# Mutating a nanobody against a ComF family protein

The target was a ComF family protein from Endozoicomonas.

Target sequence: MVKYQSRLELIRPMASSLAEVLMDYYLDDQWPEIMLPVPLHRKRLRERGYDQTLLLTKALKKLLNTQDLNIDQQLIKRIIHSAPQQSLDANARQKNIRNAFILNRKPEWKHVALVDDVVTTGATVSEITRLLKKGGVERVDIWSIARTPEA

Starting nanobody, numbered sequentially along the chain: QLQLQESGPGLVKPSETLSLTCTVSGGSSSIGSKTWGWIRQPPGKGLEWIGHIYGGEITKYNPSLENRVTISVDTSKNQFSLKLSSVTAADTAVYYCAREGRSDPWIIVFSYRGQGTLVTVSS

Here is the predicted structure of the unmutated complex.
């Protein structure tokens, strides 16, 4: 996959489509205070050479500029546990995803948008949402690009 | 602004039907013109989408649950409801109602509001 071509050519159409849905969604609802991109796995970043979720979030900020939405990249950290190398059970490591994230501080917002740019099983979003709510966030809105598994 | 509140019994016996209601208030338009969904989170597990209703009539359910799930709307009370039949301990979870974004197969927009409501399935 060509890194920069995948980065630019895919992001613009996806961001535009998502922005249109968001503008409609919030016509009679309150906008979030902040956008929180889901942190990309460090291994995936090395393989791709770019952070597609962050690029999507930055594109959304430009497209939604009338809403004055900022991006916070520091609250949510992805942690890779240093498991012993003798672990060959990839399934057991995947089932430990619930310890893959922490919050660096108590969230200062009550209503946040969590931005994710990939098809998810829901596990990542649910774990981050759990952490945010435990930290005092009252409303977490999910903004994601996904292709349905069935289609 | 738009507010959603779950209500219903916190304890349900095995084999019975779990029944929850979401009351919608504060919005500018009819509940029947939007998409409303139910999501649950079992203790210590990930979120599981249960299903949604669009236009007050059109339903779509998680295939793993679809034979036990009914979602309906009562427009006169600004409420939508979940019924999950034949429950077991595996159905113990925090349940959330949510408003979903428009129906677009590759765009996902919805919100988790409040703390949800815990339903325990126990003898």
């Amino acid at each position: 996959m060509v890194k920069y071509q995948s980065r630019l050519e895919l992001i613009r159409p996806m961001a535009s489509s998502l922005a249109e849905v968001l503008m409609d969604y919030y016509l009679d609802d309150q906008w979030p205070e902040i956008m929180l991109p889901v942190p990309l796995h460090r291994k995936r970043l090395r393989e791709r050479g770019y952070d597609q979720t962050l690029l999507l979030t930055k594109a959304l900020k430009k497209l939604l500029n009338t809403q004055d939405l900022n991006i916070d990249q520091q609250l949510i950290k992805r942690i890779i546990h240093s498991a012993p190398q003798q672990s060959l059970d990839a399934n057991a490591r995947q089932k430990n995803i619930r310890n893959a994230f922490i919050l660096n501080r108590k969230p200062e917002w009550k209503h946040v948008a969590l931005v994710d740019d990939v098809v998810t099983t829901g596990a990542t979003v649910s774990e981050i949402t759990r952490l945010l709510k435990k930290g005092g966030v009252e409303r977490v809105d999910i903004w994601s690009i996904a292709r349905t598994p069935e289609a | 602004q738009l507010q959603l509140q779950e209500s219903g019994p916190g304890l349900v016996k095995p084999s019975e039907t779990l029944s929850l209601t979401c009351t919608v208030s504060g919005g500018s338009s009819s509940i029947g013109s939007k998409t409303w969904g139910w999501i649950r989170q079992p203790p210590g597990k990930g979120l599981e989408w249960i299903g949604h209703i669009y236009g007050g009539e059109i339903t779509k359910y998680n295939p793993s649950l679809e034979n036990r799930v009914t979602i309906s709307v009562d427009t006169s009370k600004n409420q939508f409801s979940l019924k999950l039949s034949s429950v077991t301990a595996a159905d113990t979870a925090v349940y959330y109602c949510a408003r979903e974004g428009r129906s677009d197969p590759w765009i996902i927009v919805f919100s988790y509001r409040g703390q949800g409501t815990l339903v325990t399935v126990s003898s």

All structures and binding effects here are a prediction model's presumably reasonable guesses, not measurements.

## 1. Positions 110, 111 and 112

The first candidate changed F to Y at position 110, S to A at 111 and Y to W at 112, all in CDR3. F110 had rested against target I142, S111 had hydrogen-bonded to target Y25, and Y112 had touched target T129 and I142.

Predicted binding was much weaker, with no reliable pose. The enlarged rings may have fitted poorly, or the serine hydroxyl may have been needed.

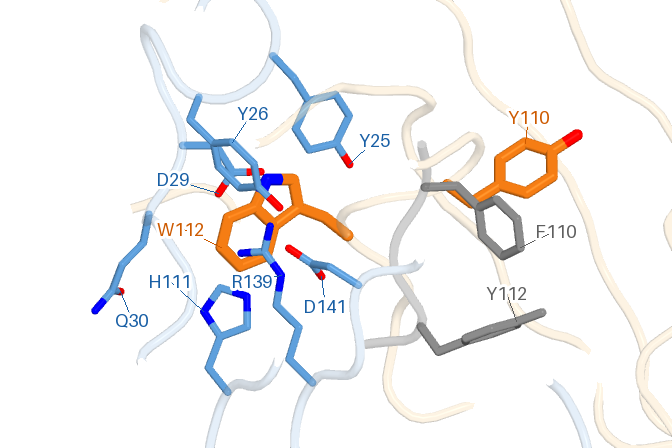
F110Y and Y112W near target Y25, R139 and D141, with old side chains gray, new ones orange and target residues blue. Each close-up shows one of several predicted models, with close polar atoms joined by dashes; the discussion ignores those that don't recur across predictions.

## 2. Positions 108 and 111

The starting design next received I to T at position 108 and S to N at 111. I108 had touched target A146 and shared a backbone hydrogen bond with target S144; S111 had bonded to target Y25.

The pair was predicted to be very harmful. No dependable complex emerged, perhaps because threonine offered less nonpolar surface or asparagine needed more room.

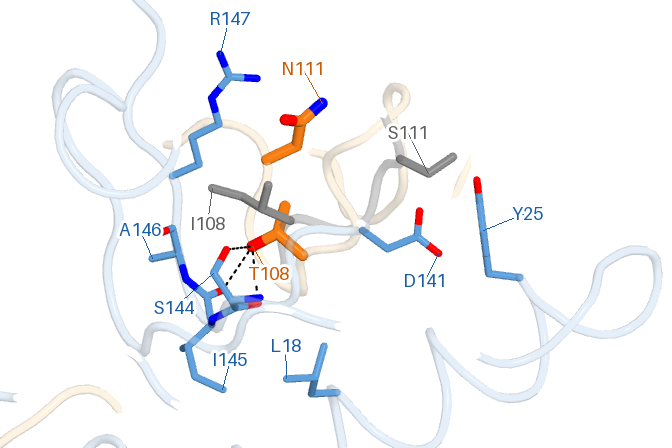
I108T and S111N with target Y25, D141, S144 and A146.

## 3. Positions 106 and 108

This candidate combined W to D at position 106 with I to M at 108. The old residues had paired with the target backbone at A146 and S144, respectively.

The mutations were predicted to be harmless but no improvement, and were not kept. Both backbone bonds survived, although packing against target A146 disappeared. Main-chain bonding probably explained the tolerance.

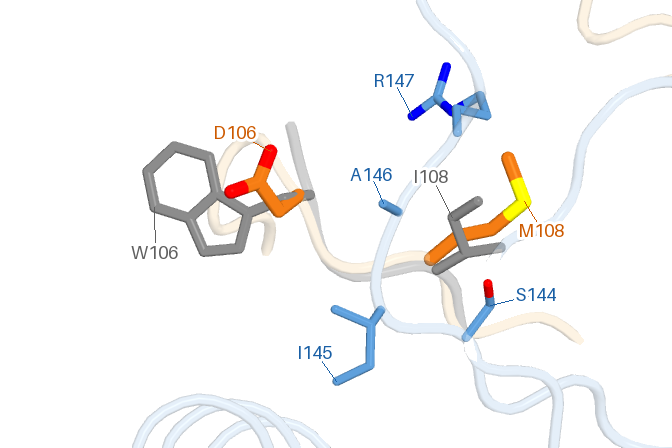
W106D and I108M beside target S144 through R147.

## 4. Positions 34 and 106

K to R at position 34, in CDR1, accompanied W to Y at 106. K34 had formed a salt bridge with target D28, and W106 a backbone bond with target A146.

This candidate was predicted to bind more tightly and became the best design so far. R34 bridged target D24 and D28, and binder R99 reached target D29, while binder Y106 and I108 only grazed the target. Better pairing with the acidic patch plausibly contributed.

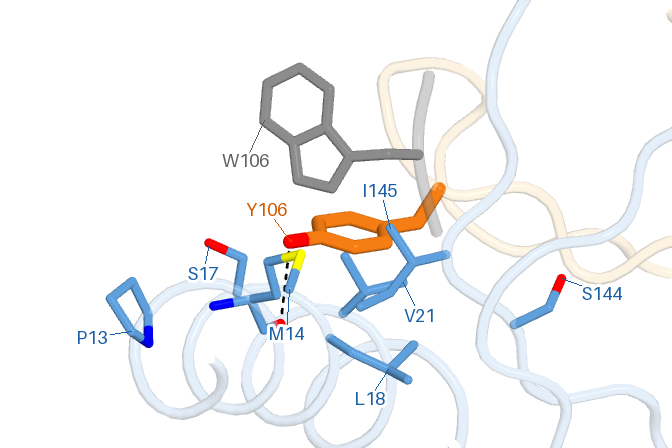
W106Y near target M14, S17, S144 and I145.

## 5. Positions 34 and 108

R to K at position 34 came with I to L at 108. R34 had engaged target D24 and D28, whereas I108 had brushed target I142.

Predicted binding was essentially unchanged, so candidate 4 stayed. K34 held only target D28, but L108 restored backbone bonding to target S144, possibly offsetting the loss.

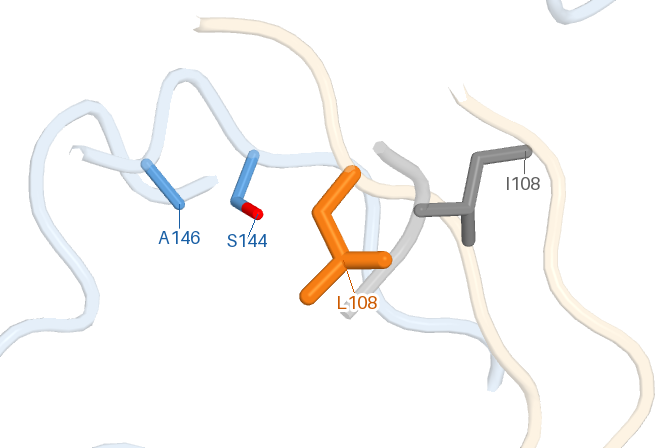
I108L beside target S144 and A146.

## 6. Positions 34, 55 and 108

The mutations were R to K at position 34, G to N at 55 in CDR2, and I to W at 108. R34 had bridged target D24 and D28, G55 had lacked steady contact, and I108 had skimmed target I142.

The combination was computed to be favorable and was carried forward. W108 bonded to target S144 through its backbone, binder V109 gained target W143, and K34 kept only target D28. Since N55 made no steady contact, tryptophan seemed the likelier source of the advantage over candidate 5.

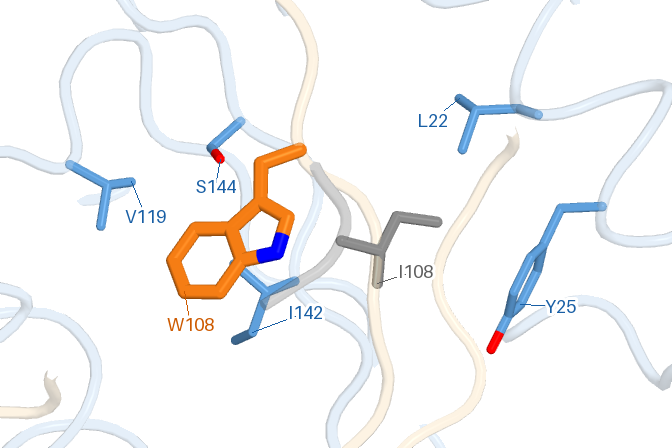
I108W among target L22, V119, I142 and S144.

## 7. Positions 102, 106 and 108

Candidate 6 received R to S at position 102, Y to D at 106 and W to M at 108. R102 had touched target V21 and formed a salt bridge with target E20; Y106 and W108 had paired with target A146 and S144.

The result was predicted to bind more weakly and was dropped. Backbone pairing persisted and M108 touched target V119, but the E20 bridge vanished, as did neighboring packing against target L18 and W143. Either loss could have mattered.

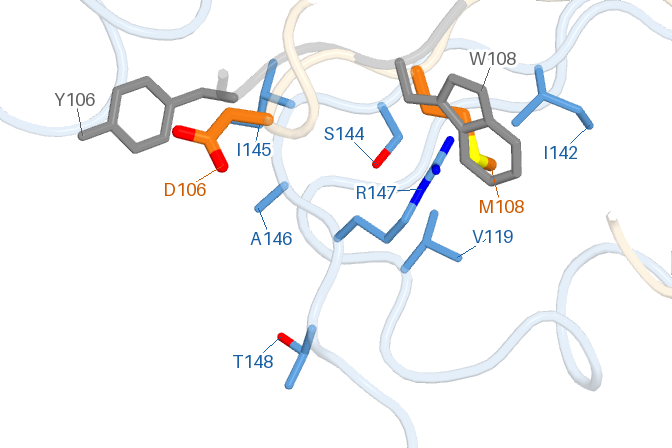
Y106D and W108M with target V119, S144 and A146.

## 8. Positions 99 and 112

R to M at position 99 was paired with Y to H at 112. R99 had engaged target Y25 and D28, while Y112 had lain against target T129, V140 and I142.

These mutations were computed to be strongly unfavorable, and the nanobody could not be placed reliably. Methionine cannot form arginine's salt bridge, a plausible cause, though histidine may also have packed poorly.

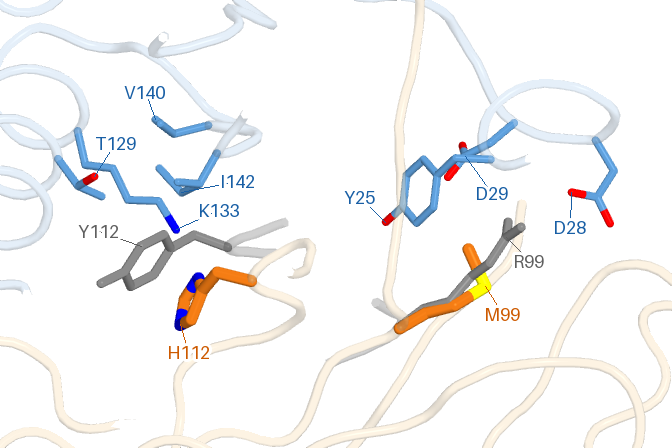
R99M and Y112H with target Y25, D28, T129 and I142.

## 9. Positions 106 and 108

Next came Y to W at position 106 and W to A at 108, where the backbone had bonded to target A146 and S144.

Predicted binding was far weaker than for candidate 6. Both bonds remained, but binder R102 lost its packing and binder S111 its bond to target Y25. Alanine may have been too small to keep the loop seated.

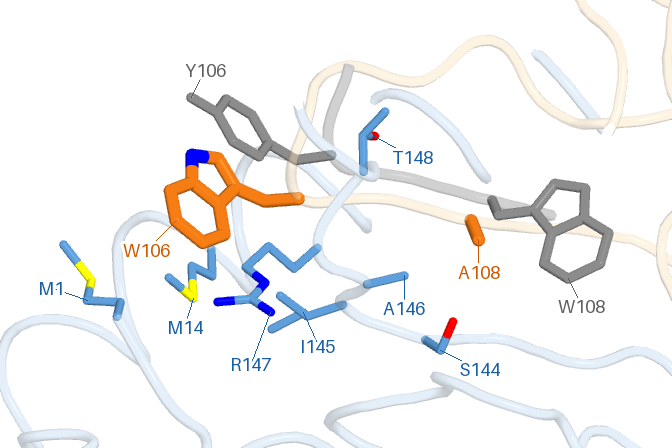
Y106W and W108A near target M14, S144, A146 and T148.

## 10. Positions 102, 108 and 110

This candidate carried R to N at position 102, W to Y at 108 and F to W at 110. The old residues' target partners had included E20, S144 and I142, respectively.

It was predicted to bind much more weakly. N102 lost the salt bridge, while Y108 and W110 retained their predecessors' contacts. The lost charge may have contributed, but the contacts did not clearly explain so large a decline.

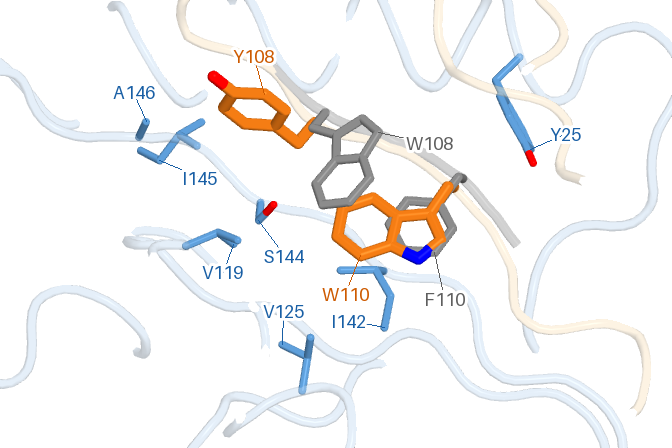
W108Y and F110W among target V119, V125, I142 and S144.

## 11. Positions 107 and 111

I to M at position 107 joined S to F at 111. I107 had nestled against S17, L18 and V21 on a target helix, and S111 had bonded to target Y25.

The change was predicted to be severely harmful and yielded no trustworthy pose. Phenylalanine may have crowded a polar site, and methionine may have matched the helix less well.

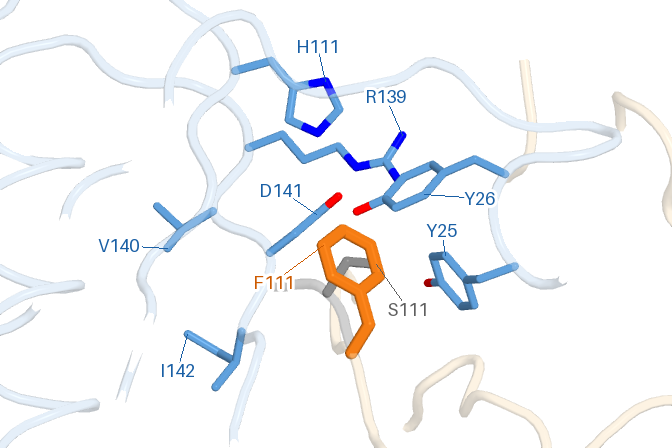
S111F near target Y25, R139 and D141.

## 12. Positions 34 and 112

Candidate 6, still the best design so far, received K to R at position 34 and Y to I at 112. K34 had paired with target D28; Y112 had contacted target T129, V140 and I142.

Predicted binding was stronger, and both mutations were kept. R34 again added target D24, while I112 lay against target T129 and K133 and preserved the backbone bond to target V140. Arginine's broad charged group, isoleucine's compact shape or both may have helped.

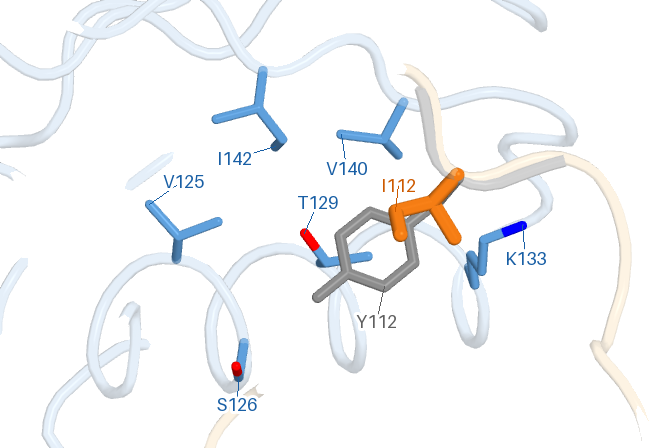
Y112I among target T129, K133, V140 and I142.

## 13. Positions 102, 108 and 112

The mutations were R to S at position 102, W to L at 108 and I to Y at 112. On the target, R102 had bridged to E20, W108 had touched V119, and I112 had met T129 and K133.

Against candidate 12, they were computed to be highly unfavorable. Y112 gained a hydrogen bond to target S126, but contacts with target E20, V119 and W143 disappeared, probably outweighing it.

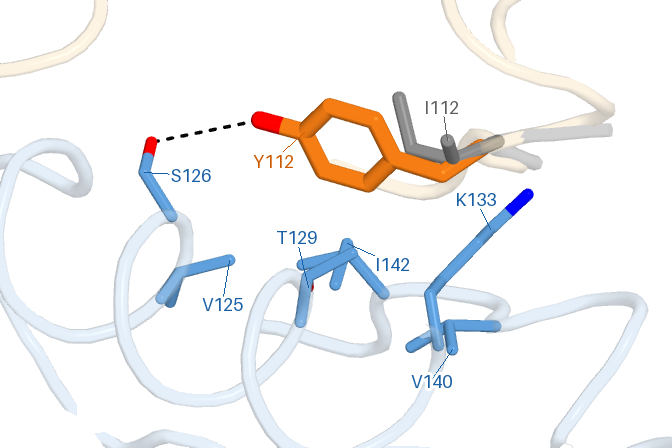
I112Y with target S126, T129, K133 and I142.

## 14. Positions 99 and 111

R to Q at position 99 accompanied S to Y at 111. R99 had held target Y25, D28 and D29, and S111 had hydrogen-bonded to target Y25, R139 and D141.

This candidate was predicted to bind far more weakly. In an altered pose, Q99 met target V21 and D24, while Y111 scarcely reached the target. Lost charge and added bulk were both plausible causes.

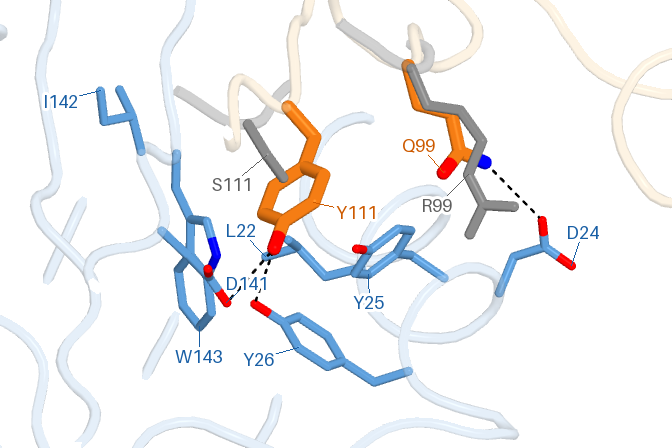
R99Q and S111Y near target D24, Y25, I142 and W143.

## 15. Positions 100, 106 and 107

This candidate changed E to M at position 100, Y to W at 106 and I to T at 107. E100 had grazed target Y25, Y106 had paired with target A146, and I107 had covered target S17, L18 and V21.

Predicted binding was much weaker. The pose shifted, with W106 bonding to target T148 and T107 touching target M14. Polar threonine may have loosened the grip on the helix, although its effect was not isolated.

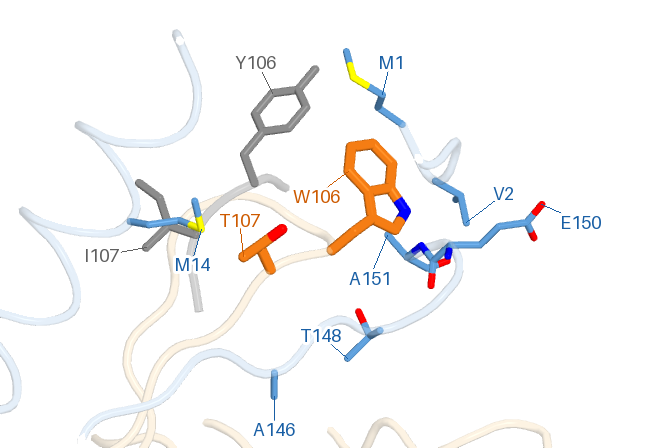
Y106W and I107T near target M14, T148 and E150.

## What the predictions favored

Candidate 12 was the best overall and was predicted to bind far more tightly than the start. It carried R34, N55, Y106, W108 and I112.

Final sequence: QLQLQESGPGLVKPSETLSLTCTVSGGSSSIGSRTWGWIRQPPGKGLEWIGHIYNGEITKYNPSLENRVTISVDTSKNQFSLKLSSVTAADTAVYYCAREGRSDPYIWVFSIRGQGTLVTVSS

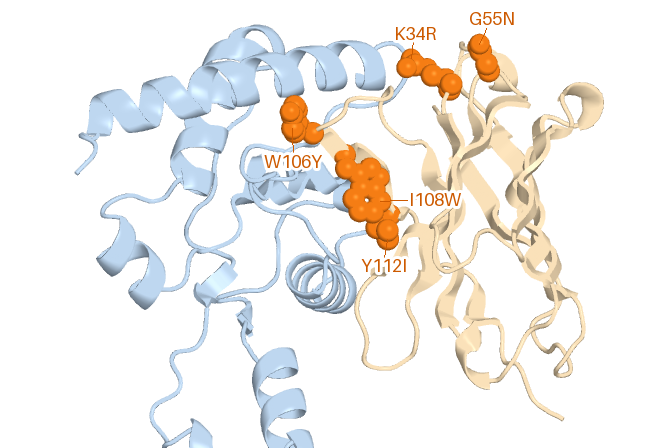
The final complex, with the target pale blue, the binder pale orange and side chains differing from the start as orange spheres.

The predictions favored a CDR3 running alongside a target strand, with binder positions 106, 108, 110 and 112 pairing with the backbone of target A146, S144, I142 and V140. The best combination placed tryptophan at 108, phenylalanine at 110 and isoleucine at 112. Between them, nonpolar I107 and V109 covered the target helix around V21, and small, polar S111 bonded to target Y25. Binder arginines at 34, 99 and 102 complemented target E20, D24, D28 and D29.

Because mutations always came in groups, individual warnings remained inferences. Still, the predictions argued against removing the charge at binder position 99 or 102, replacing I107, F110 or S111, or putting a small side chain at 108.